The target is UbiX, a bacterial flavin prenyltransferase that makes a cofactor used in ubiquinone biosynthesis.

Target sequence: MANYVIAISGASGAIYGVTLLEYLLKQKHRVYLVLSRSARVIIRGELGREWGHHFSETLEILNRTYAGHHLVYCDENDMSAPISSGSVPTQGMVVAPCSMKTLAGIAHGFSSNLIGRAADVTMKERRPLILIPRETPLHRVHLKNMLTVSEMGVTLLPAMPGFYNKPQSINDLVYFVVARALDLLGLKNELSPRWTVS

The starting binder is a helical miniprotein of 82 residues: GFPEALELSNMFIDVIQNAKDLDDAEARFKKRFLDFLKKHYGDKAVKKYEDYSKEEIADTILDLTFGSPDALDDFESEFKNN

Backbone model:
Amino acid sequence: MANYVIAISGASGAIYGVTLLEYLLKQKHRVYLVLSRSARVIIRGELGREWGHHFSETLEILNRTYAGHHLVYCDENDMSAPISSGSVPTQGMVVAPCSMKTLAGIAHGFSSNLIGRAADVTMKERRPLILIPRETPLHRVHLKNMLTVSEMGVTLLPAMPGFYNKPQSINDLVYFVVARALDLLGLKNELSPRWTVS
Amino acid sequence: GFPEALELSNMFIDVIQNAKDLDDAEARFKKRFLDFLKKHYGDKAVKKYEDYSKEEIADTILDLTFGSPDALDDFESEFKNN
Repeated sequence: MANYVIAISGASGAIYGVTLLEYLLKQKHRVYLVLSRSARVIIRGELGREWGHHFSETLEILNRTYAGHHLVYCDENDMSAPISSGSVPTQGMVVAPCSMKTLAGIAHGFSSNLIGRAADVTMKERRPLILIPRETPLHRVHLKNMLTVSEMGVTLLPAMPGFYNKPQSINDLVYFVVARALDLLGLKNELSPRWTVS
Repeated sequence: GFPEALELSNMFIDVIQNAKDLDDAEARFKKRFLDFLKKHYGDKAVKKYEDYSKEEIADTILDLTFGSPDALDDFESEFKNN
């Protein structure tokens, strides 16, 4: 068993974060989960999952939904949560999806919430930090912030463009992106074929 | 399709990891994107984008890579029906 941090921010693509979370829990790992303020709305809209409206309600739902698994759901406003300290060992952190607001905060060291704090700790401890950005519209300032985090050693993992009018293709893209995130965390997996040639 | 999406993803990663600054990243994106267009969509696509500024090309790549789930499909539909 190893410890991982998963953050789901307020951007399109909640399936990436939820799929990664559920894979890690099924593999008997401990997951510290943080949700941004708007993530519950996006999860409901995109995935049809009711994760509640407030921290205490979400905590109750997630503890019931993932009973028997090593899920530690953390309040985004709790700056004293275990993942705010480098003394709690983790194998890395994934922000999936990662809004450009969250990415900008990481790029400039704004630890105004637990997602930003956990990212700071992850970088300070030289653990893998993977961001899966999603935003529209995108422009030059966003690219500059992406360069900044890359220079800091953060890995940007593009979410493949969706083929939502071809549902099988979208599932394949989700598994491909999740498999790459697992590879970057150092987890061997056979979740998706690897495109290593051509 | 998926191979083009993967190639765009790898292009983005390569440019971000190797560029010296924003201007260099945008210049690398323009060169790589025009090569990508020629390879997958032919000279018609190249002619459409060759006169775009490097900043406009970078914006296009950002939208295709990180934007709407339909962005690449919509982009490709313009050239694959021809």

The site on UbiX is largely nonpolar. One helix presents L143, M146 and L147 beside the charged R140, loops contribute P133 to H139 and P158 to N165, and another helix adds L173 and F176. The binder's first helix runs from target F176 to L147, its second covers the region around R140, and its fourth and fifth meet the loops.

All structures and effects described here come from computation, with interfaces judged by a score, and none from experiment. Each mutant is compared with the parent sequence, the best design up to that point, and its substitutions are carried forward only if it is superior.

## Mutant 1: D63H

D63H is about level with the parent sequence by the score. Binder D63, in the fourth helix, only grazes target L138, and the histidine makes no lasting contact. So peripheral a position appears to have little need of its negative charge. The substitution is not retained.

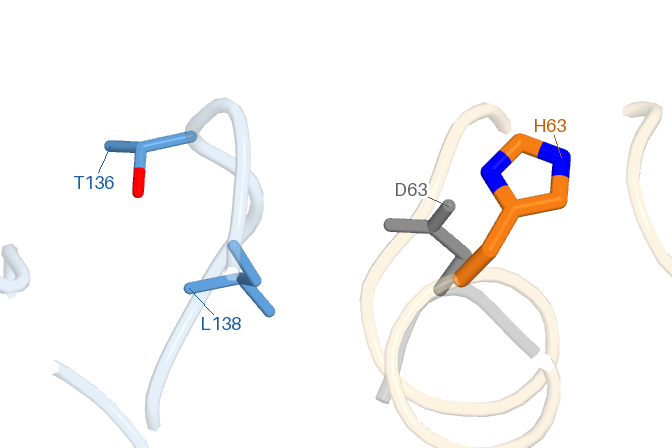
D63H is shown near target T136 and L138, with the old side chain in gray, the new one in orange and the target residues in blue. Dashes in these pictures mark polar contacts in a single prediction; the text follows the consensus of the predictions, so the two can differ.

## Mutant 2: F2Y and A58F

Together, F2Y and A58F are far inferior by the score. Binder F2 lies against target L173, F176 and W195, whereas the tyrosine leaves both aromatic partners, keeps L173 and hydrogen-bonds to the backbone of D172. In the fourth helix, F58 packs against target L143, which alanine scarcely reaches. Hydrogen bonds appear elsewhere, but binder F66 loses target M146. The new polar contacts may not repay the lost packing, although neither substitution can be blamed alone.

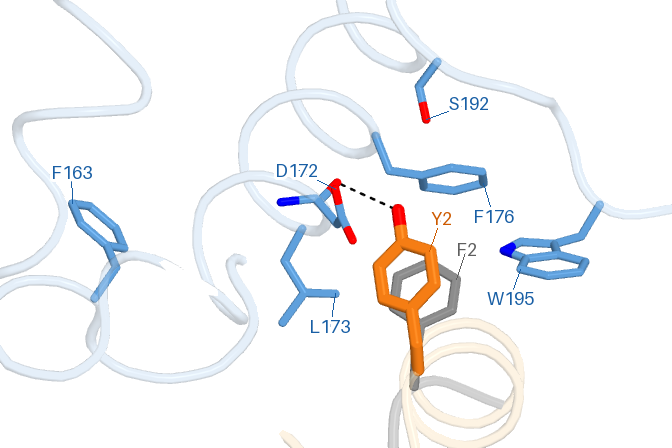
F2Y is shown with target D172, L173, F176 and W195.

## Mutant 3: F12R and E26A

The mutant bearing F12R and E26A is greatly inferior by the score. In the parent sequence, F12 rests on target M146 and E26 forms a salt bridge with target R140. The mutant cannot be placed reliably on UbiX, so its contacts are unknown. Bringing a charge to a nonpolar surface and removing an ion pair are both plausible causes.

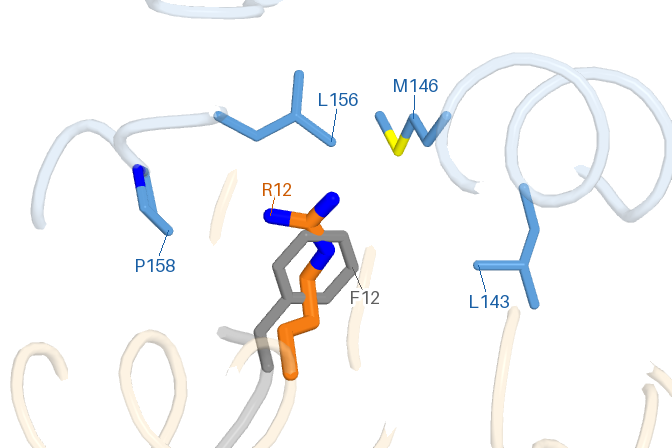
F12R is overlaid on the parent pose beside target L143, M146, L156 and P158.

## Mutant 4: L22D and F66Y

By the score, L22D with F66Y is far inferior, and no dependable binding mode emerges. Binder L22 normally sits among target R140, L143, K144 and L147, where aspartate would replace hydrocarbon with a charge that is costly to strip of water. Binder F66 nestles among target P133, L138, M146 and P158, which may have little room for a hydroxyl. Either change could account for the result.

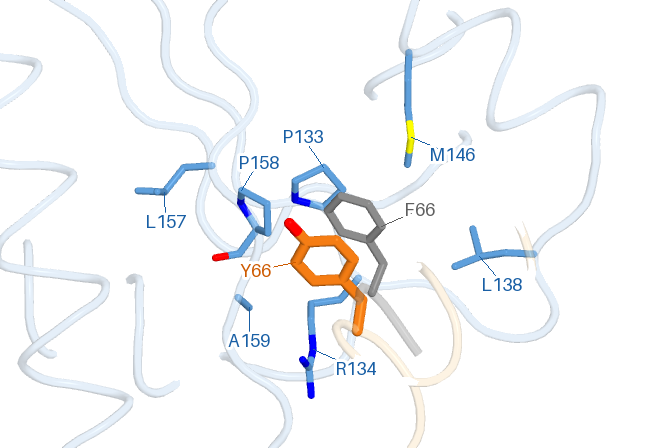
F66Y is superimposed on the parent pose among target P133, L138, M146 and P158.

## Mutant 5: F2Y, F12Y, I13L and L22W

Combining F2Y, F12Y, I13L and L22W gives a much inferior score. The binder adopts a different pose, in which Y2 has no stable partner. Y12 exchanges target M146 for V141 and hydrogen bonds to H108 and N145, L13 moves from target P158 to V141 and K144, and W22 leaves the R140 helix for target F110. Altering so much of the nonpolar face at once probably spoils its fit to the original site.

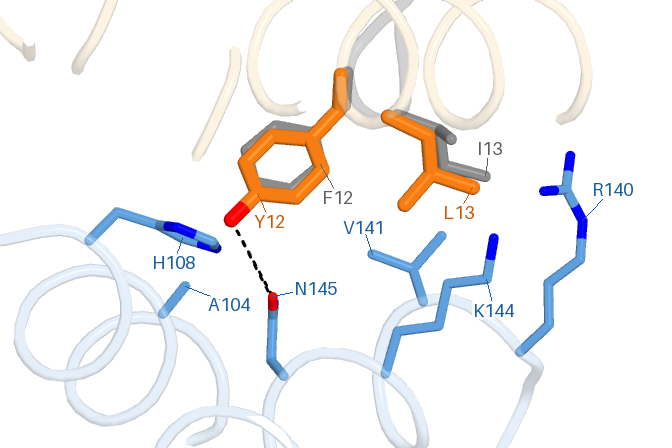
F12Y and I13L appear with target H108, V141, K144 and N145, with the parent binder laid onto the new pose.

## Mutant 6: A25V and E55N

A25V and E55N leave the design inferior by a wide margin in the score. Binder A25, in the second helix, contacts target L147, while E55 only brushes target R140. The mutant's placement is uncertain. Valine may be too bulky where a methyl group fits, but the loss of a negative charge near R140 could also contribute.

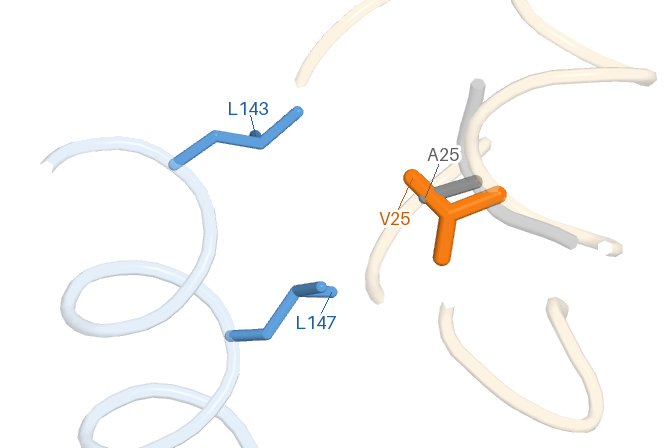
A25V is laid onto the parent pose next to target L143 and L147.

## Mutant 7: L6M, F66S, G67R and S68Q

With L6M, F66S, G67R and S68Q, the binder is inferior by the score. M6 keeps target F176 but trades M160 and W195 for P161. S66 hydrogen-bonds to target T136 and L138, giving up the ring's contacts with P133, M146 and P158. R67 lies against target T136, which Q68 hardly meets, and the salt bridge from binder D23 to target R140 disappears. Contacts along the loop seem an incomplete replacement for what is lost.

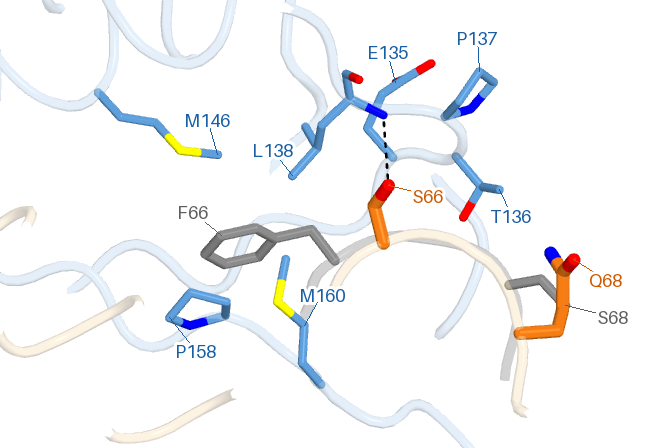
F66S and S68Q are shown with target E135 to L138, M146 and P158.

## Mutant 8: A5L, L6V, D23E and E26L

The set A5L, L6V, D23E and E26L proves far inferior by the score and yields no trustworthy pose. In the parent sequence, A5 touches target P161, L6 lies on M160, F176 and W195, and both acids pair with R140. The substitutions reshape the first helix's surface, lengthen one acid and remove the other, so two separate parts of the interface may be disturbed.

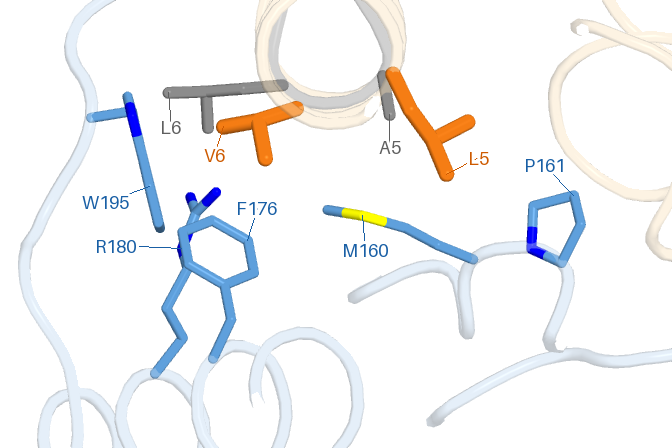
L6V and A5L are shown near target M160, P161, F176 and W195.

## Mutant 9: I13V and L72F

I13V with L72F is superior by the score, and this mutant becomes the parent sequence. Both positions keep their partners, V13 on target P158 and F72 on target P161, while binder F2 loses target W195. Aromatic rings often pack well against proline, which might favor F72, but the contacts neither explain the gain nor assign it to one substitution.

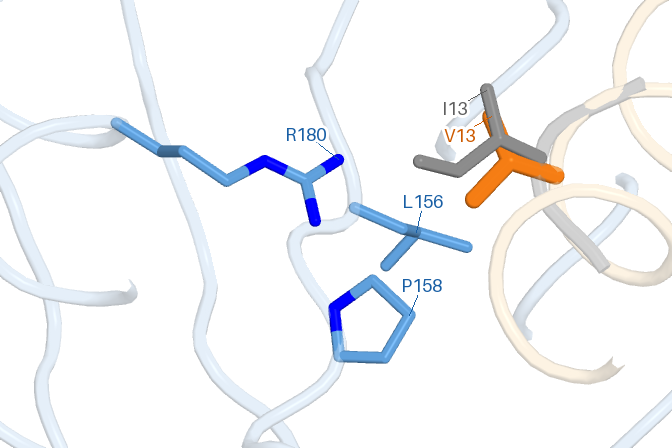
I13V is shown with target L156, P158 and R180.

## Mutant 10: I16V

The single substitution I16V is far inferior by the score. Binder I16, in the first helix, reaches target L147, and with valine there the complex cannot be modelled with confidence. Since the two side chains differ by just one carbon, the extra reach of isoleucine is probably needed to complete the packing against this target helix.

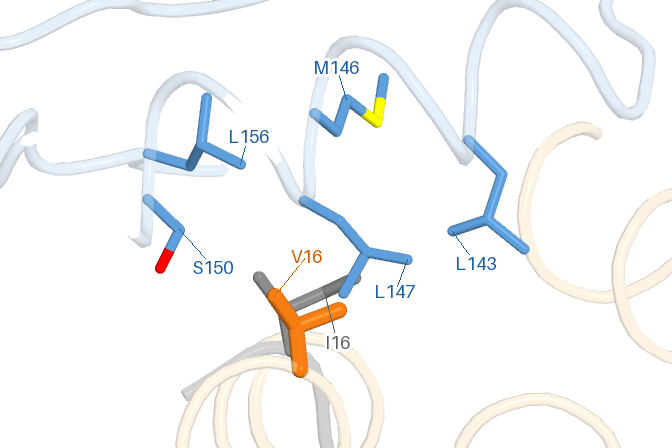
I16V is overlaid on the parent pose near target L143, M146, L147 and L156.

## Mutant 11: F29A

F29A gives a superior score and joins the parent sequence. Binder F29, in the second helix, contacts target L143, whereas alanine has no persistent partner. Its neighbors adjust: I16 gains target L143 and M146, and F12 leaves M146. Farther away, binder F2 regains target W195. Removing the large ring may allow the first helix to settle more snugly on the target.

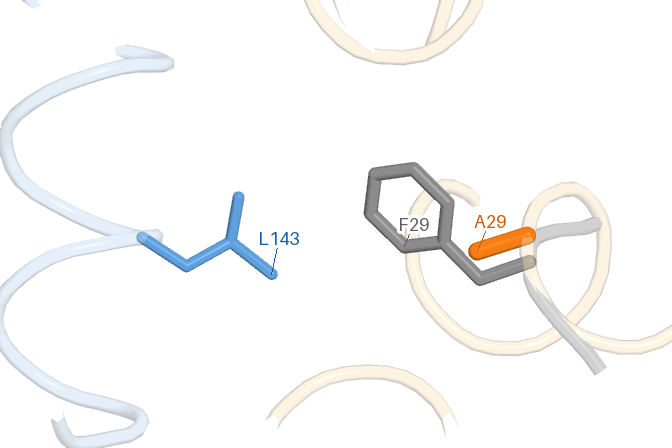
F29A is shown beside target L143.

## Mutant 12: F66I

By the score, F66I is greatly inferior. Isoleucine preserves the contacts with target P133, M146 and P158 and the backbone hydrogen bond to E135, and it adds L138. Elsewhere, binder L22 gains target K144, but S9 and T65 lose target P158 and L62 loses target L143. The flat phenyl ring may seat the surrounding helices in a way that a branched side chain cannot, even with much the same partners.

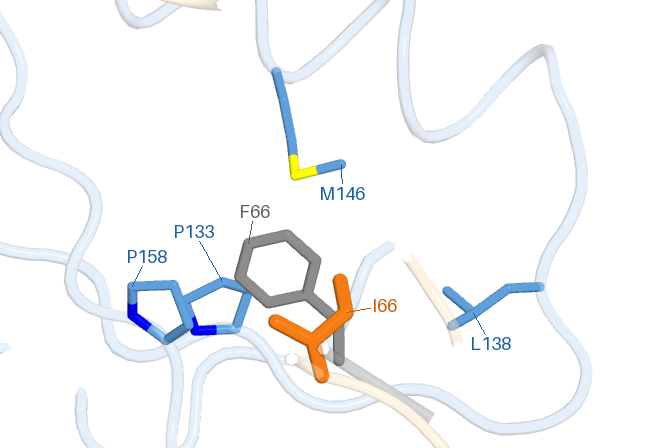
F66I is shown among target P133, L138, M146 and P158.

## Mutant 13: G1S, F2D, L6E and L22D

G1S, F2D, L6E and L22D produce a far inferior score, with no well-defined pose. Binder G1 has no regular contact, but F2 and L6 cover the patch around target M160 and F176, and L22 lies on target R140, L143 and L147. Three carboxylates would face largely nonpolar surfaces, presumably sacrificing hydrophobic packing while incurring a cost in desolvation.

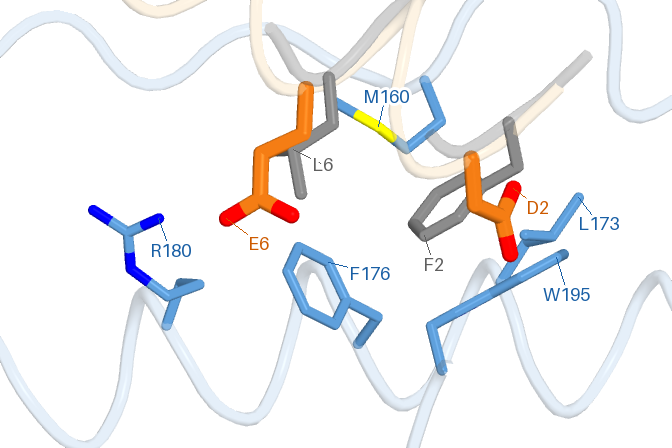
F2D and L6E are laid onto the parent pose near target M160, L173, F176 and W195.

## Mutant 14: F2D and F12L

The pair F2D and F12L is much inferior by the score. In the parent sequence, F2 contacts target M160, L173, F176 and W195, and F12 contacts target L143. No reliable arrangement is found for the mutant. Aspartate in place of a ring is the more drastic chemical change, though the smaller leucine may share responsibility.

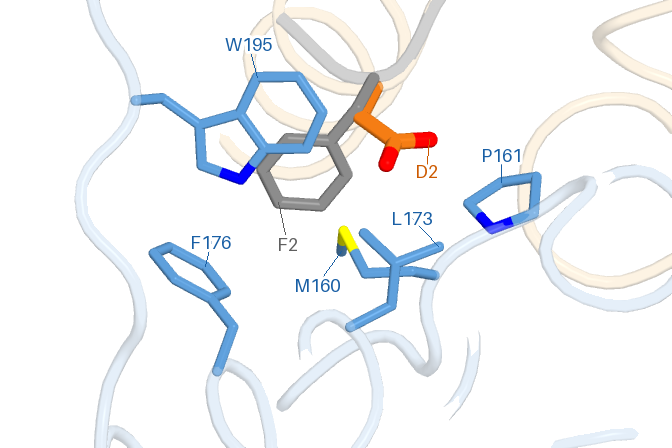
F2D is superimposed on the parent pose with target M160, L173, F176 and W195.

## Mutant 15: P3K, D59E, D73E and K80F

The mutant with P3K, D59E, D73E and K80F is superior by the score, and all four substitutions enter the parent sequence. Binder D59 only skims target H139 and R140, but the longer E59 packs against H139 and hydrogen-bonds to the R140 backbone. K3 gives up proline's contact with target W195, E73 stays at the fringe near target G162, and position 80 remains off the interface. E59 offers the clearest explanation, but its effect is not isolated.

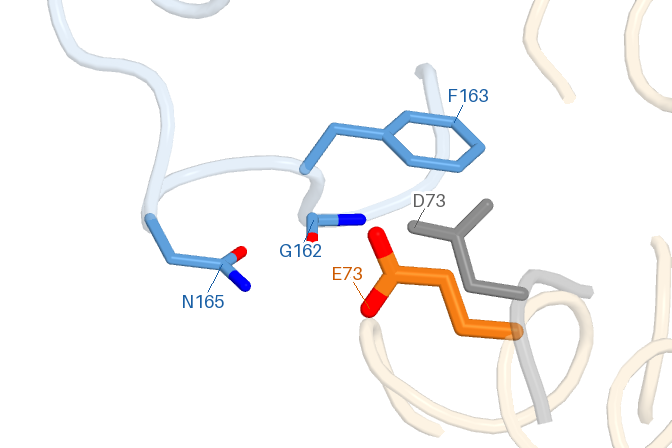
D73E is shown near target G162, F163 and N165.

## Mutant 16: G1A and F2Y

G1A with F2Y is far inferior by the score. The binder's first residue makes only glancing contact with target F163 in either form. Y2 keeps target M160 but leaves L173 and F176 for F163. As in the other mutants containing Y2, the ring no longer lies on F176, which suggests that a hydroxyl suits this patch poorly.

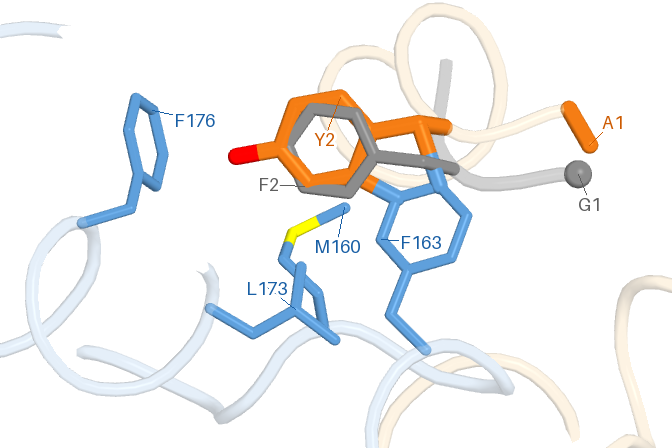
F2Y and G1A are shown with target M160, F163, L173 and F176.

## The resulting design and the preferences of the site

The best design is mutant 15, which carries P3K, I13V, F29A, D59E, L72F, D73E and K80F. It is far superior to the starting binder by the score, and its interface is predicted with confidence.

Final sequence: GFKEALELSNMFVDVIQNAKDLDDAEARAKKRFLDFLKKHYGDKAVKKYEDYSKEEIAETILDLTFGSPDAFEDFESEFFNN

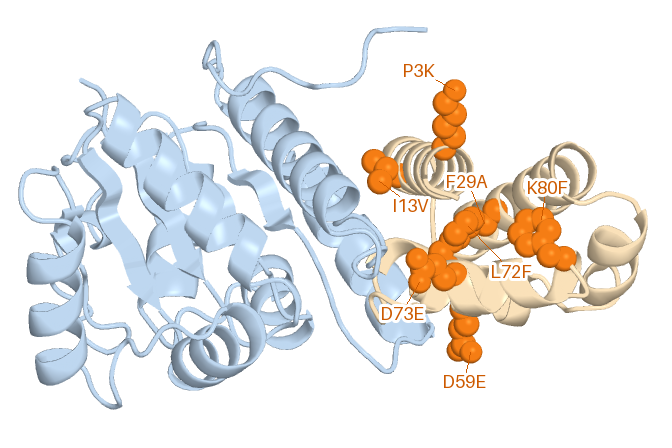
The final complex is shown with the target in pale blue, the binder in pale orange and the side chains that differ from the start as orange spheres.

The predictions favor a closely fitted nonpolar face. Single substitutions support isoleucine over valine at binder position 16, against target L143, M146 and L147, and phenylalanine over isoleucine at 66, among target P133, M146 and P158. They also favor a small alanine at 29. Combined substitutions point less directly to binder F2 and L6 on target M160 and F176, to nonpolar F12, L22 and a small A25 along target L143 and L147, and to V13 and F72 on target P158 and P161.

Around this face, the favored models place the binder acids D23 and E26 against the side chain of target R140 and E59 against its backbone, while binder residues 66 to 69 make backbone hydrogen bonds to the target loops. The predictions argue against charges on the nonpolar face, tyrosine at 2 or 66 and removal of the acid at 26, although each of these appears only alongside other substitutions. New hydrogen bonds are not expected to help when they come at the expense of the central packing.